# Mutating a minibinder against a Rotaria syntaxin-domain protein

The target was a syntaxin N-terminal domain-containing protein from Rotaria sp. Silwood1, possibly just one domain of it. Its site was a long, mostly helical surface of hydrophobic residues mixed with charged ones.

Target sequence: MSSYQTAPYTHFHELVDTWTKHAQAIETQVKNLSEKARVLGTSSDTPEIRSRLDEDVRRLHNLATNTKTVLKELADEMTKRRKELSRNDLVMVTKIKTDMINALKNYEDVITNVCKGRQQYQPTSNDTLIDWENANLSEDDVHRRLQLQQQMKMNNNLLIKQNEEQFAFEEQVQLGQVRISI

Starting binder: MKKKKKDKKEEEEELDKKFDKLMKFLTLVFKFFDIVMNRVEKLKGGNNDSPDDDEIREIKELFKKLLKI

Computed backbone of the complex, before any changes:
Amino acid sequence: MSSYQTAPYTHFHELVDTWTKHAQAIETQVKNLSEKARVLGTSSDTPEIRSRLDEDVRRLHNLATNTKTVLKELADEMTKRRKELSRNDLVMVTKIKTDMINALKNYEDVITNVCKGRQQYQPTSNDTLIDWENANLSEDDVHRRLQLQQQMKMNNNLLIKQNEEQFAFEEQVQLGQVRISI
Amino acid sequence: MKKKKKDKKEEEEELDKKFDKLMKFLTLVFKFFDIVMNRVEKLKGGNNDSPDDDEIREIKELFKKLLKI
């Protein structure tokens, strides 16, 4: 019986944990893109939603960049420690396989929808006004669009205010860090 | 887990096969992220061109390979 010693937490395990967190974050970002891509080209498509989509694209880019770095480091660590890795170590990497597949399974459809929506549609207030006057919309549809538009404006104003407060807070931290250099 | 002293060579070979499969998987994911990065870079730059047929086919082929490994 050789269980007198627990397995040490190593750099390999740190990379596996980081990989797991990246897979989860990528799945979240793909879902965020999917949710916003579904409204492109519909009556709910607004410049505010397209701006949020742009932010999601930027977050995905950063995640993908960081994930490639972690992948490279993990592959290098596995190669370096090939003779030292246990069956359990390889099982840990295998479990992440499923997580990464789940994170990426909708990517193609999502990115295709994003491209189509951004290429074919311009979601200006122009479309909203034309829809009300020129389209054969029911009164319920018009009412629902107005409620959604108003709700989106309120939500967007809250987000703008929160972003402005976050930006001002970050400036204060930067200024404080310069002063702290005392 | 119980390990036979004489089966150490067989276990090492089994681990080598599993290792090689996992390295192939990581390589495929890395290639997939190359495609993701290239597409997302275009979107960040305001280029909304749809992926061409070659890009779509490559994505689908890579994902199929990921599922099989």
């Amino acid at each position: 019986m050789s269980s007198y010693q627990t397995a040490p937490y190593t750099h390999f395990h740190e990379l596996v944990d980081t990989w797991t967190k990246h897979a989860q974050a990528i799945e979240t970002q793909v879902k965020n893109l999917s949710e916003k891509a579904r409204v492109l080209g519909t009556s709910s498509d607004t410049p505010e939603i397209r701006s949020r989509l742009d932010e999601d694209v930027r977050r995905l880019h950063n995640l993908a960049t960081n994930t490639k770095t972690v992948l490279k480091e993990l592959a290098d660590e596995m190669t370096k420690r090939r003779k030292e890795l246990s069956r359990n170590d390889l099982v840990m990497v295998t479990k992440i396989k499923t997580d990464m597949i789940n994170a990426l399974k909708n990517y193609e459809d999502v990115i295709t929808n994003v491209c189509k929506g951004r290429q074919q549609y311009q979601p200006t207030s122009n479309d909203t006004l034309i829809d009300w006057e020129n389209a054969n919309l029911s009164e319920d549809d018009v009412h629902r669009r107005l409620q959604l538009q108003q709700q989106m404006k309120m939500n967007n104003n809250l987000l703008i205010k929160q972003n402005e407060e976050q930006f001002a807070f970050e400036e204060q931290v930067q200024l404080g860090q310069v002063r702290i250099s005392i | 887990m119980k390990k036979k002293k004489k089966d150490k060579k067989e276990e090492e070979e089994e681990l080598d096969k599993k290792f090689d499969k996992l390295m192939k998987f990581l390589t495929l994911v890395f290639k997939f992220f190359d495609i993701v990065m290239n597409r997302v870079e275009k979107l960040k730059g305001g280029n909304n061109d749809s992926p061409d047929d070659d890009e779509i086919r490559e994505i689908k082929e890579l994902f199929k390979k990921l599922l099989k490994i």

The 69-residue binder laid its first helix along the site, with further contacts from a loop and a second helix. All structures and outcomes here were computed, not measured in an assay. Each mutant was built from and compared with the template, the best design so far.

## Phenylalanine 19 to tyrosine, leucine 26 to lysine, isoleucine 35 to alanine

This mutant scored far below the template and could not be placed reliably. Binder Phe19 had lain against target Met78 and Leu90, and binder Leu26 against target Leu71, Leu74 and Ala75. Adding a hydroxyl and a charge to these greasy patches was probably costly, though neither was tested alone.

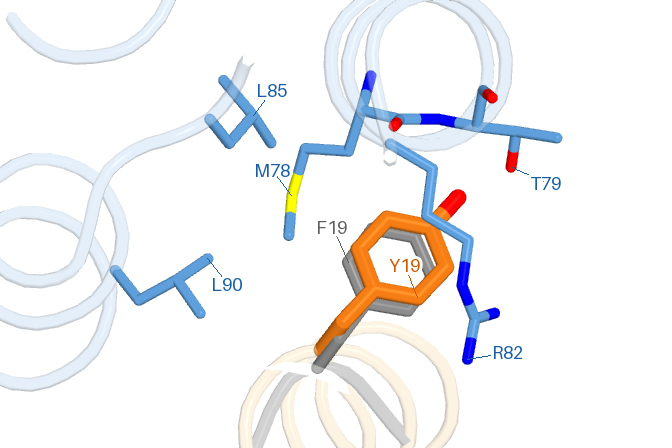
Phenylalanine 19 (old, gray) to tyrosine (new, orange), overlaid on the template pose near target Met78, Arg82 and Leu90 (blue). Here and below, any dashes link polar atoms that lie close in one sampled model; the text goes by what most predictions agree on, which may be fewer bonds.

## Arginine 39 to asparagine, valine 40 to threonine, lysine 60 to alanine

Predicted binding was greatly reduced. Binder Asn39 kept target Ile111 but lost Cys115, and binder Ala60 gave up a salt bridge to target Glu108. New hydrogen bonds from the threonine to target Tyr107 apparently did not compensate.

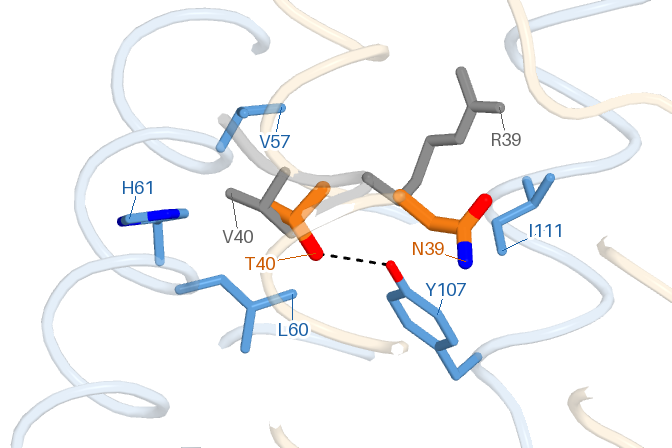
Valine 40 to threonine and arginine 39 to asparagine, with target His61, Tyr107 and Ile111.

## Phenylalanine 30 to tyrosine, aspartate 49 to alanine

Predicted binding was essentially unchanged, so the template stayed. The ring remained against target Lys68 and traded Leu71 for Lys72, polar company that could plausibly accommodate a hydroxyl. Binder position 49 only grazed the target in either form.

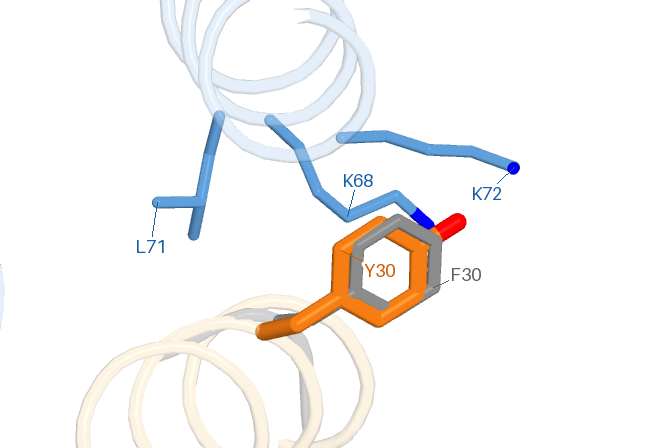
Phenylalanine 30 to tyrosine, with target Lys68, Leu71 and Lys72.

## Lysine 18 to arginine, phenylalanine 25 to tryptophan, arginine 39 to serine

The mutant underperformed in silico. Binder Arg18 left target Leu90 and sat near target Arg87, a possible repulsion. The tryptophan exchanged target Ile101 for Met100, while the short serine replaced packing against target Ile111 and Cys115 with a hydrogen bond to Tyr107.

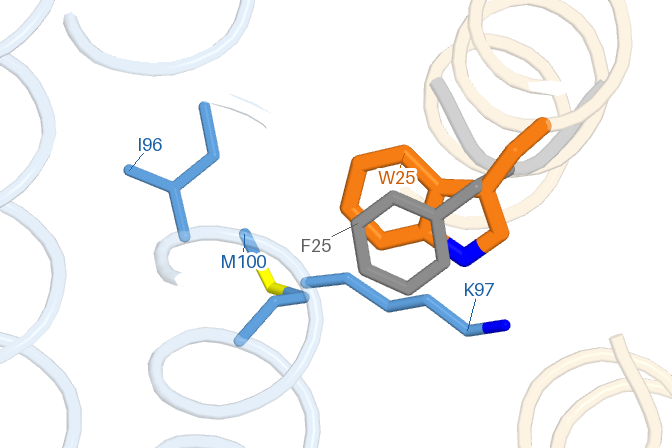
Phenylalanine 25 to tryptophan, with target Ile96, Lys97 and Met100.

## Phenylalanine 25 to aspartate, valine 29 to glycine, lysine 60 to aspartate

This combination scored about level with the template and was not kept. The glycine lost valine's packing against target Trp19, Leu71 and Met100, and the binder shifted. Binder Asp25 and Asp60 formed salt bridges to target Lys97 and Lys105, respectively, perhaps offsetting the loss.

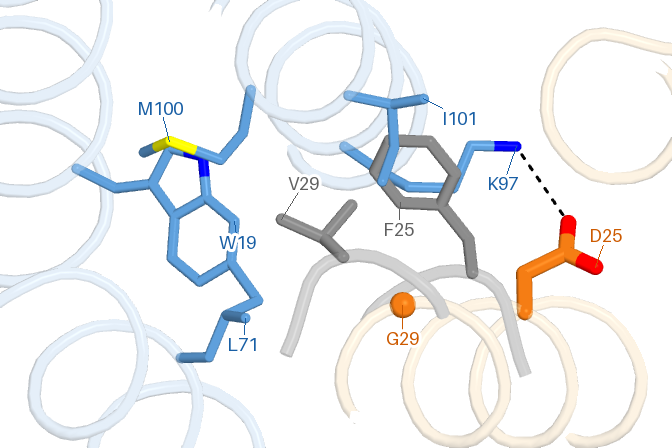
Phenylalanine 25 to aspartate and valine 29 to glycine, with target Trp19, Lys97 and Ile101.

## Glutamate 12 to phenylalanine, leucine 22 to glutamine, lysine 44 to leucine

The mutant was predicted to bind far worse, and its placement was uncertain. Binder Leu22 had nestled among target Met78, Leu90, Val93 and Thr94, whereas binder Glu12 had no stable partner. Burying a polar amide was a plausible cause, although replacing the lysine beside target Arg58 and His61 may have contributed.

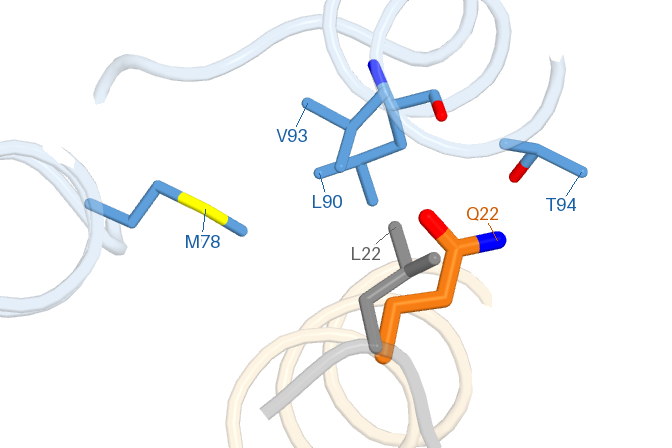
Leucine 22 to glutamine, overlaid on the template pose among target Met78, Leu90, Val93 and Thr94.

## Lysine 44 to arginine, leucine 66 to valine

Predicted binding was reduced. Lysine had rested against target Arg58 and His61, but arginine only brushed Val57 and His61. The shorter valine lost light contact with target Lys97 and Ile101, and the salt bridge from binder Lys60 to target Glu108 also disappeared, suggesting a looser fit.

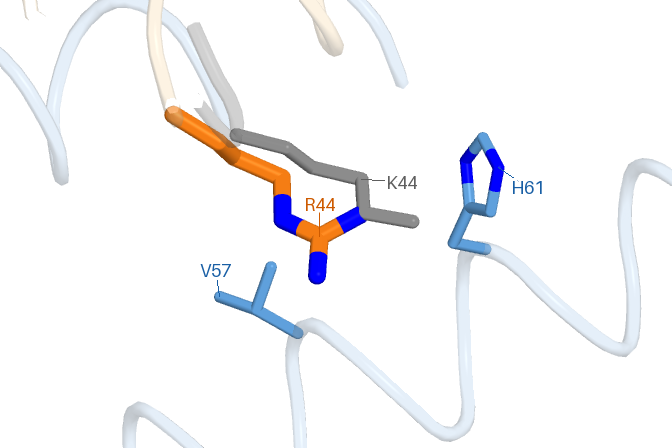
Lysine 44 to arginine, with target Val57 and His61.

## Phenylalanine 63 to leucine, isoleucine 69 to arginine

This mutant was expected to be a weaker binder. Binder Phe63 had spanned target Ile101, Leu104 and Lys105, of which the smaller leucine reached only Ile101. The binder's last residue also lost its backbone hydrogen bond to target Lys97. Either loss could have mattered.

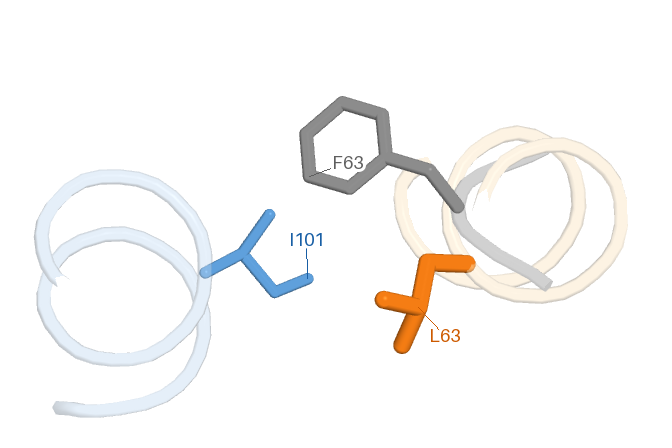
Phenylalanine 63 to leucine, with target Ile101.

## Leucine 22 to phenylalanine, leucine 43 to phenylalanine

The pair scored far below the template. Binder Phe43 spread across target Val57, Val114, Cys115 and Arg118, but binder Phe22 lost target Leu90 and Thr94 while gaining Ile96. Nearby binder Met23 and Leu26 also lost contacts, suggesting that the ring at 22 was too bulky.

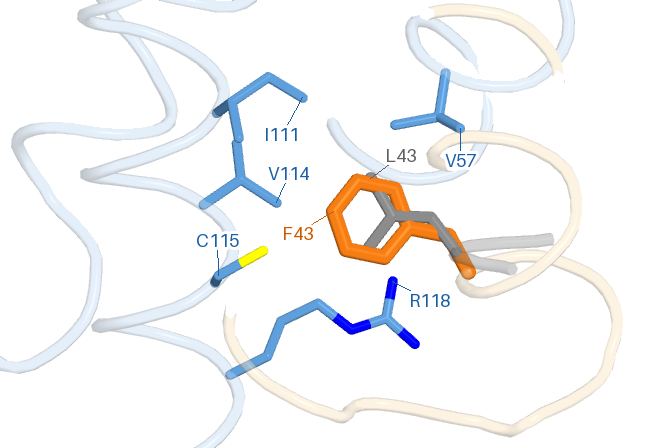
Leucine 43 to phenylalanine, with target Val57, Val114, Cys115 and Arg118.

## Phenylalanine 25 to isoleucine, leucine 26 to methionine, leucine 43 to isoleucine

In silico, the mutant underperformed. The methionine kept leucine's partners, but binder Ile25 lost target Ile101, and binder Ile43 exchanged target Val57 and Arg118 for Cys115. Preserving hydrophobicity while changing shape was apparently not enough.

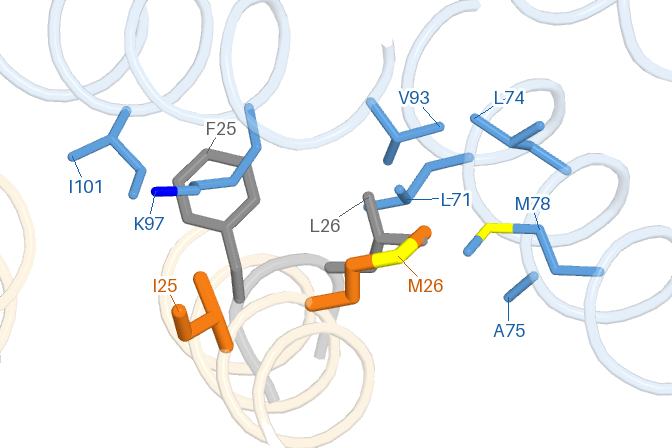
Leucine 26 to methionine and phenylalanine 25 to isoleucine, with target Leu71, Leu74 and Lys97.

## Phenylalanine 30 to tyrosine, leucine 43 to tyrosine, lysine 44 to phenylalanine

Predicted binding was improved, and this mutant became the template. Binder Tyr43 lay against target Cys115 and Arg118, while binder Phe44 covered target Asp54, Val57 and Arg58, removing a positive charge beside that arginine. Binder Tyr30 kept the same partners and had appeared in a neutral mutant, so the gain probably came from the other two rings, separately or together.

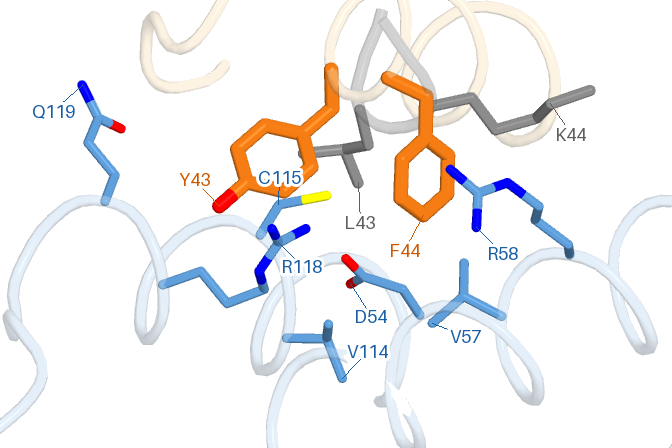
Leucine 43 to tyrosine and lysine 44 to phenylalanine, with target Val57, Arg58 and Arg118.

## Phenylalanine 19 to methionine, glycine 45 to serine

The mutant scored below the new template. Methionine retained target Met78, Arg82, Leu85 and Leu90, and binder position 45 had no lasting contact before or after. These contacts did not explain the drop, though a flexible chain may have filled the space less well than a ring.

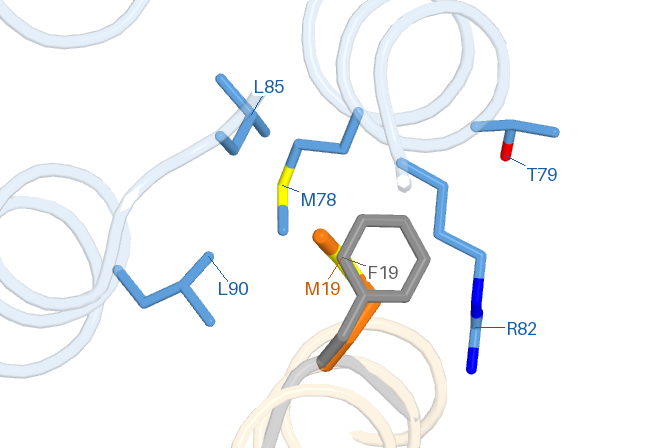
Phenylalanine 19 to methionine, with target Met78, Arg82, Leu85 and Leu90.

## Phenylalanine 19 to leucine, arginine 39 to valine

Predicted binding was sharply reduced. Leucine no longer reached target Leu85 or Leu90. Valine kept target Ile111 but could not reproduce the arginine's salt bridge to Glu108 or hydrogen bond to Thr112, both present in this template. Both shortenings probably contributed.

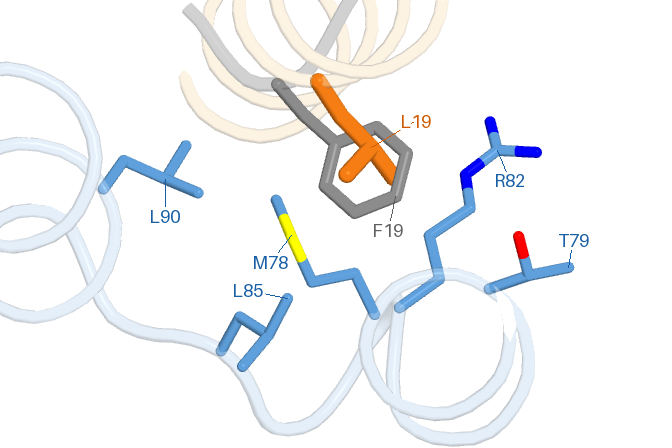
Phenylalanine 19 to leucine, with target Met78, Arg82, Leu85 and Leu90.

## Phenylalanine 32 to isoleucine, asparagine 48 to phenylalanine

This mutant outperformed the template in silico and replaced it. In the binder's loop, Phe48 traded a backbone hydrogen bond with target Gln119 for packing against Arg118 and Gln119, whose long side chains can support a ring. Binder Asp49 gained a hydrogen bond to that glutamine. Binder Ile32 kept target Leu104 but lost Glu108, making the loop the likelier, though unproven, source of the gain.

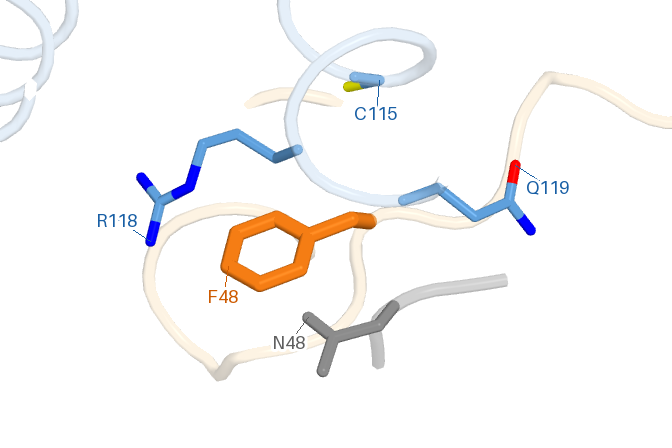
Asparagine 48 to phenylalanine, with target Cys115, Arg118 and Gln119.

## Lysine 18 to methionine, methionine 23 to leucine, aspartate 52 to tyrosine

This mutant was expected to be a much weaker binder. Binder Leu23 kept target Ala75 and Met78, the new methionine added target Val91, and the tyrosine reached target Lys116. Binder Asp49 lost its hydrogen bond to target Gln119, but the contacts hardly accounted for so large a drop.

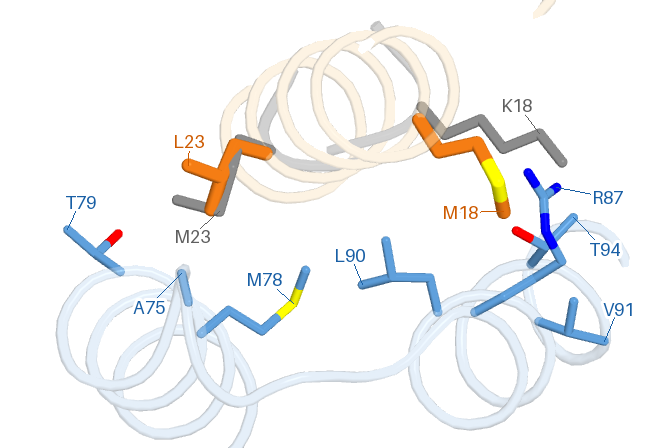
Methionine 23 to leucine and lysine 18 to methionine, with target Ala75, Met78 and Leu90.

## The final design and what the target favored

The best design scored far above the start. It carried phenylalanine 30 to tyrosine, phenylalanine 32 to isoleucine, leucine 43 to tyrosine, lysine 44 to phenylalanine and asparagine 48 to phenylalanine.

Final binder: MKKKKKDKKEEEEELDKKFDKLMKFLTLVYKIFDIVMNRVEKYFGGNFDSPDDDEIREIKELFKKLLKI

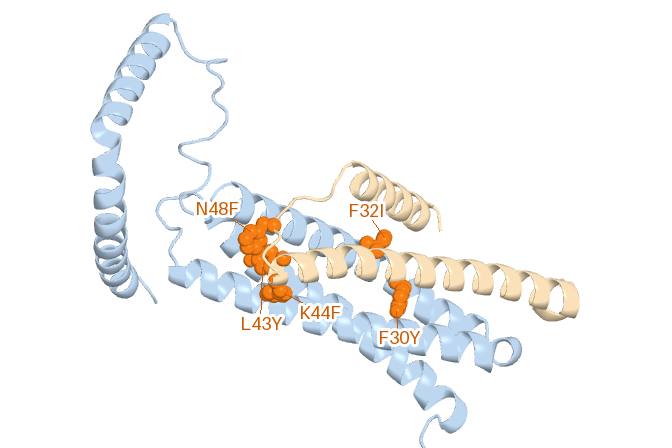
The final complex, with the target pale blue, the binder pale orange and the mutated side chains as orange spheres.

Because mutations always came in groups, preferences at single positions remained inferences. The predictions favored a hydrophobic binder face with phenylalanine at 19 and leucines at 22 and 26, supported by Phe63 on the second helix. Binder Phe33, Val36 and Met37 also packed broadly, while binder Asp16 and Asp20 paired with target Arg82, and binder Asp34 with target Lys68, but none of these was varied.

Mutants with polar groups at binder positions 19, 22 or 26, a ring at 22, or shorter side chains at 39 or 63 fared worse, as did those lacking the ring at 19. Acidic residues facing target Lys97 and Lys105 were tolerated in one combination. Above all, the predictions favored keeping the hydrophobic face while adding aromatics at the helix end and loop: tyrosine at 43 and phenylalanines at 44 and 48, covering target Val57, Arg58, Arg118 and Gln119.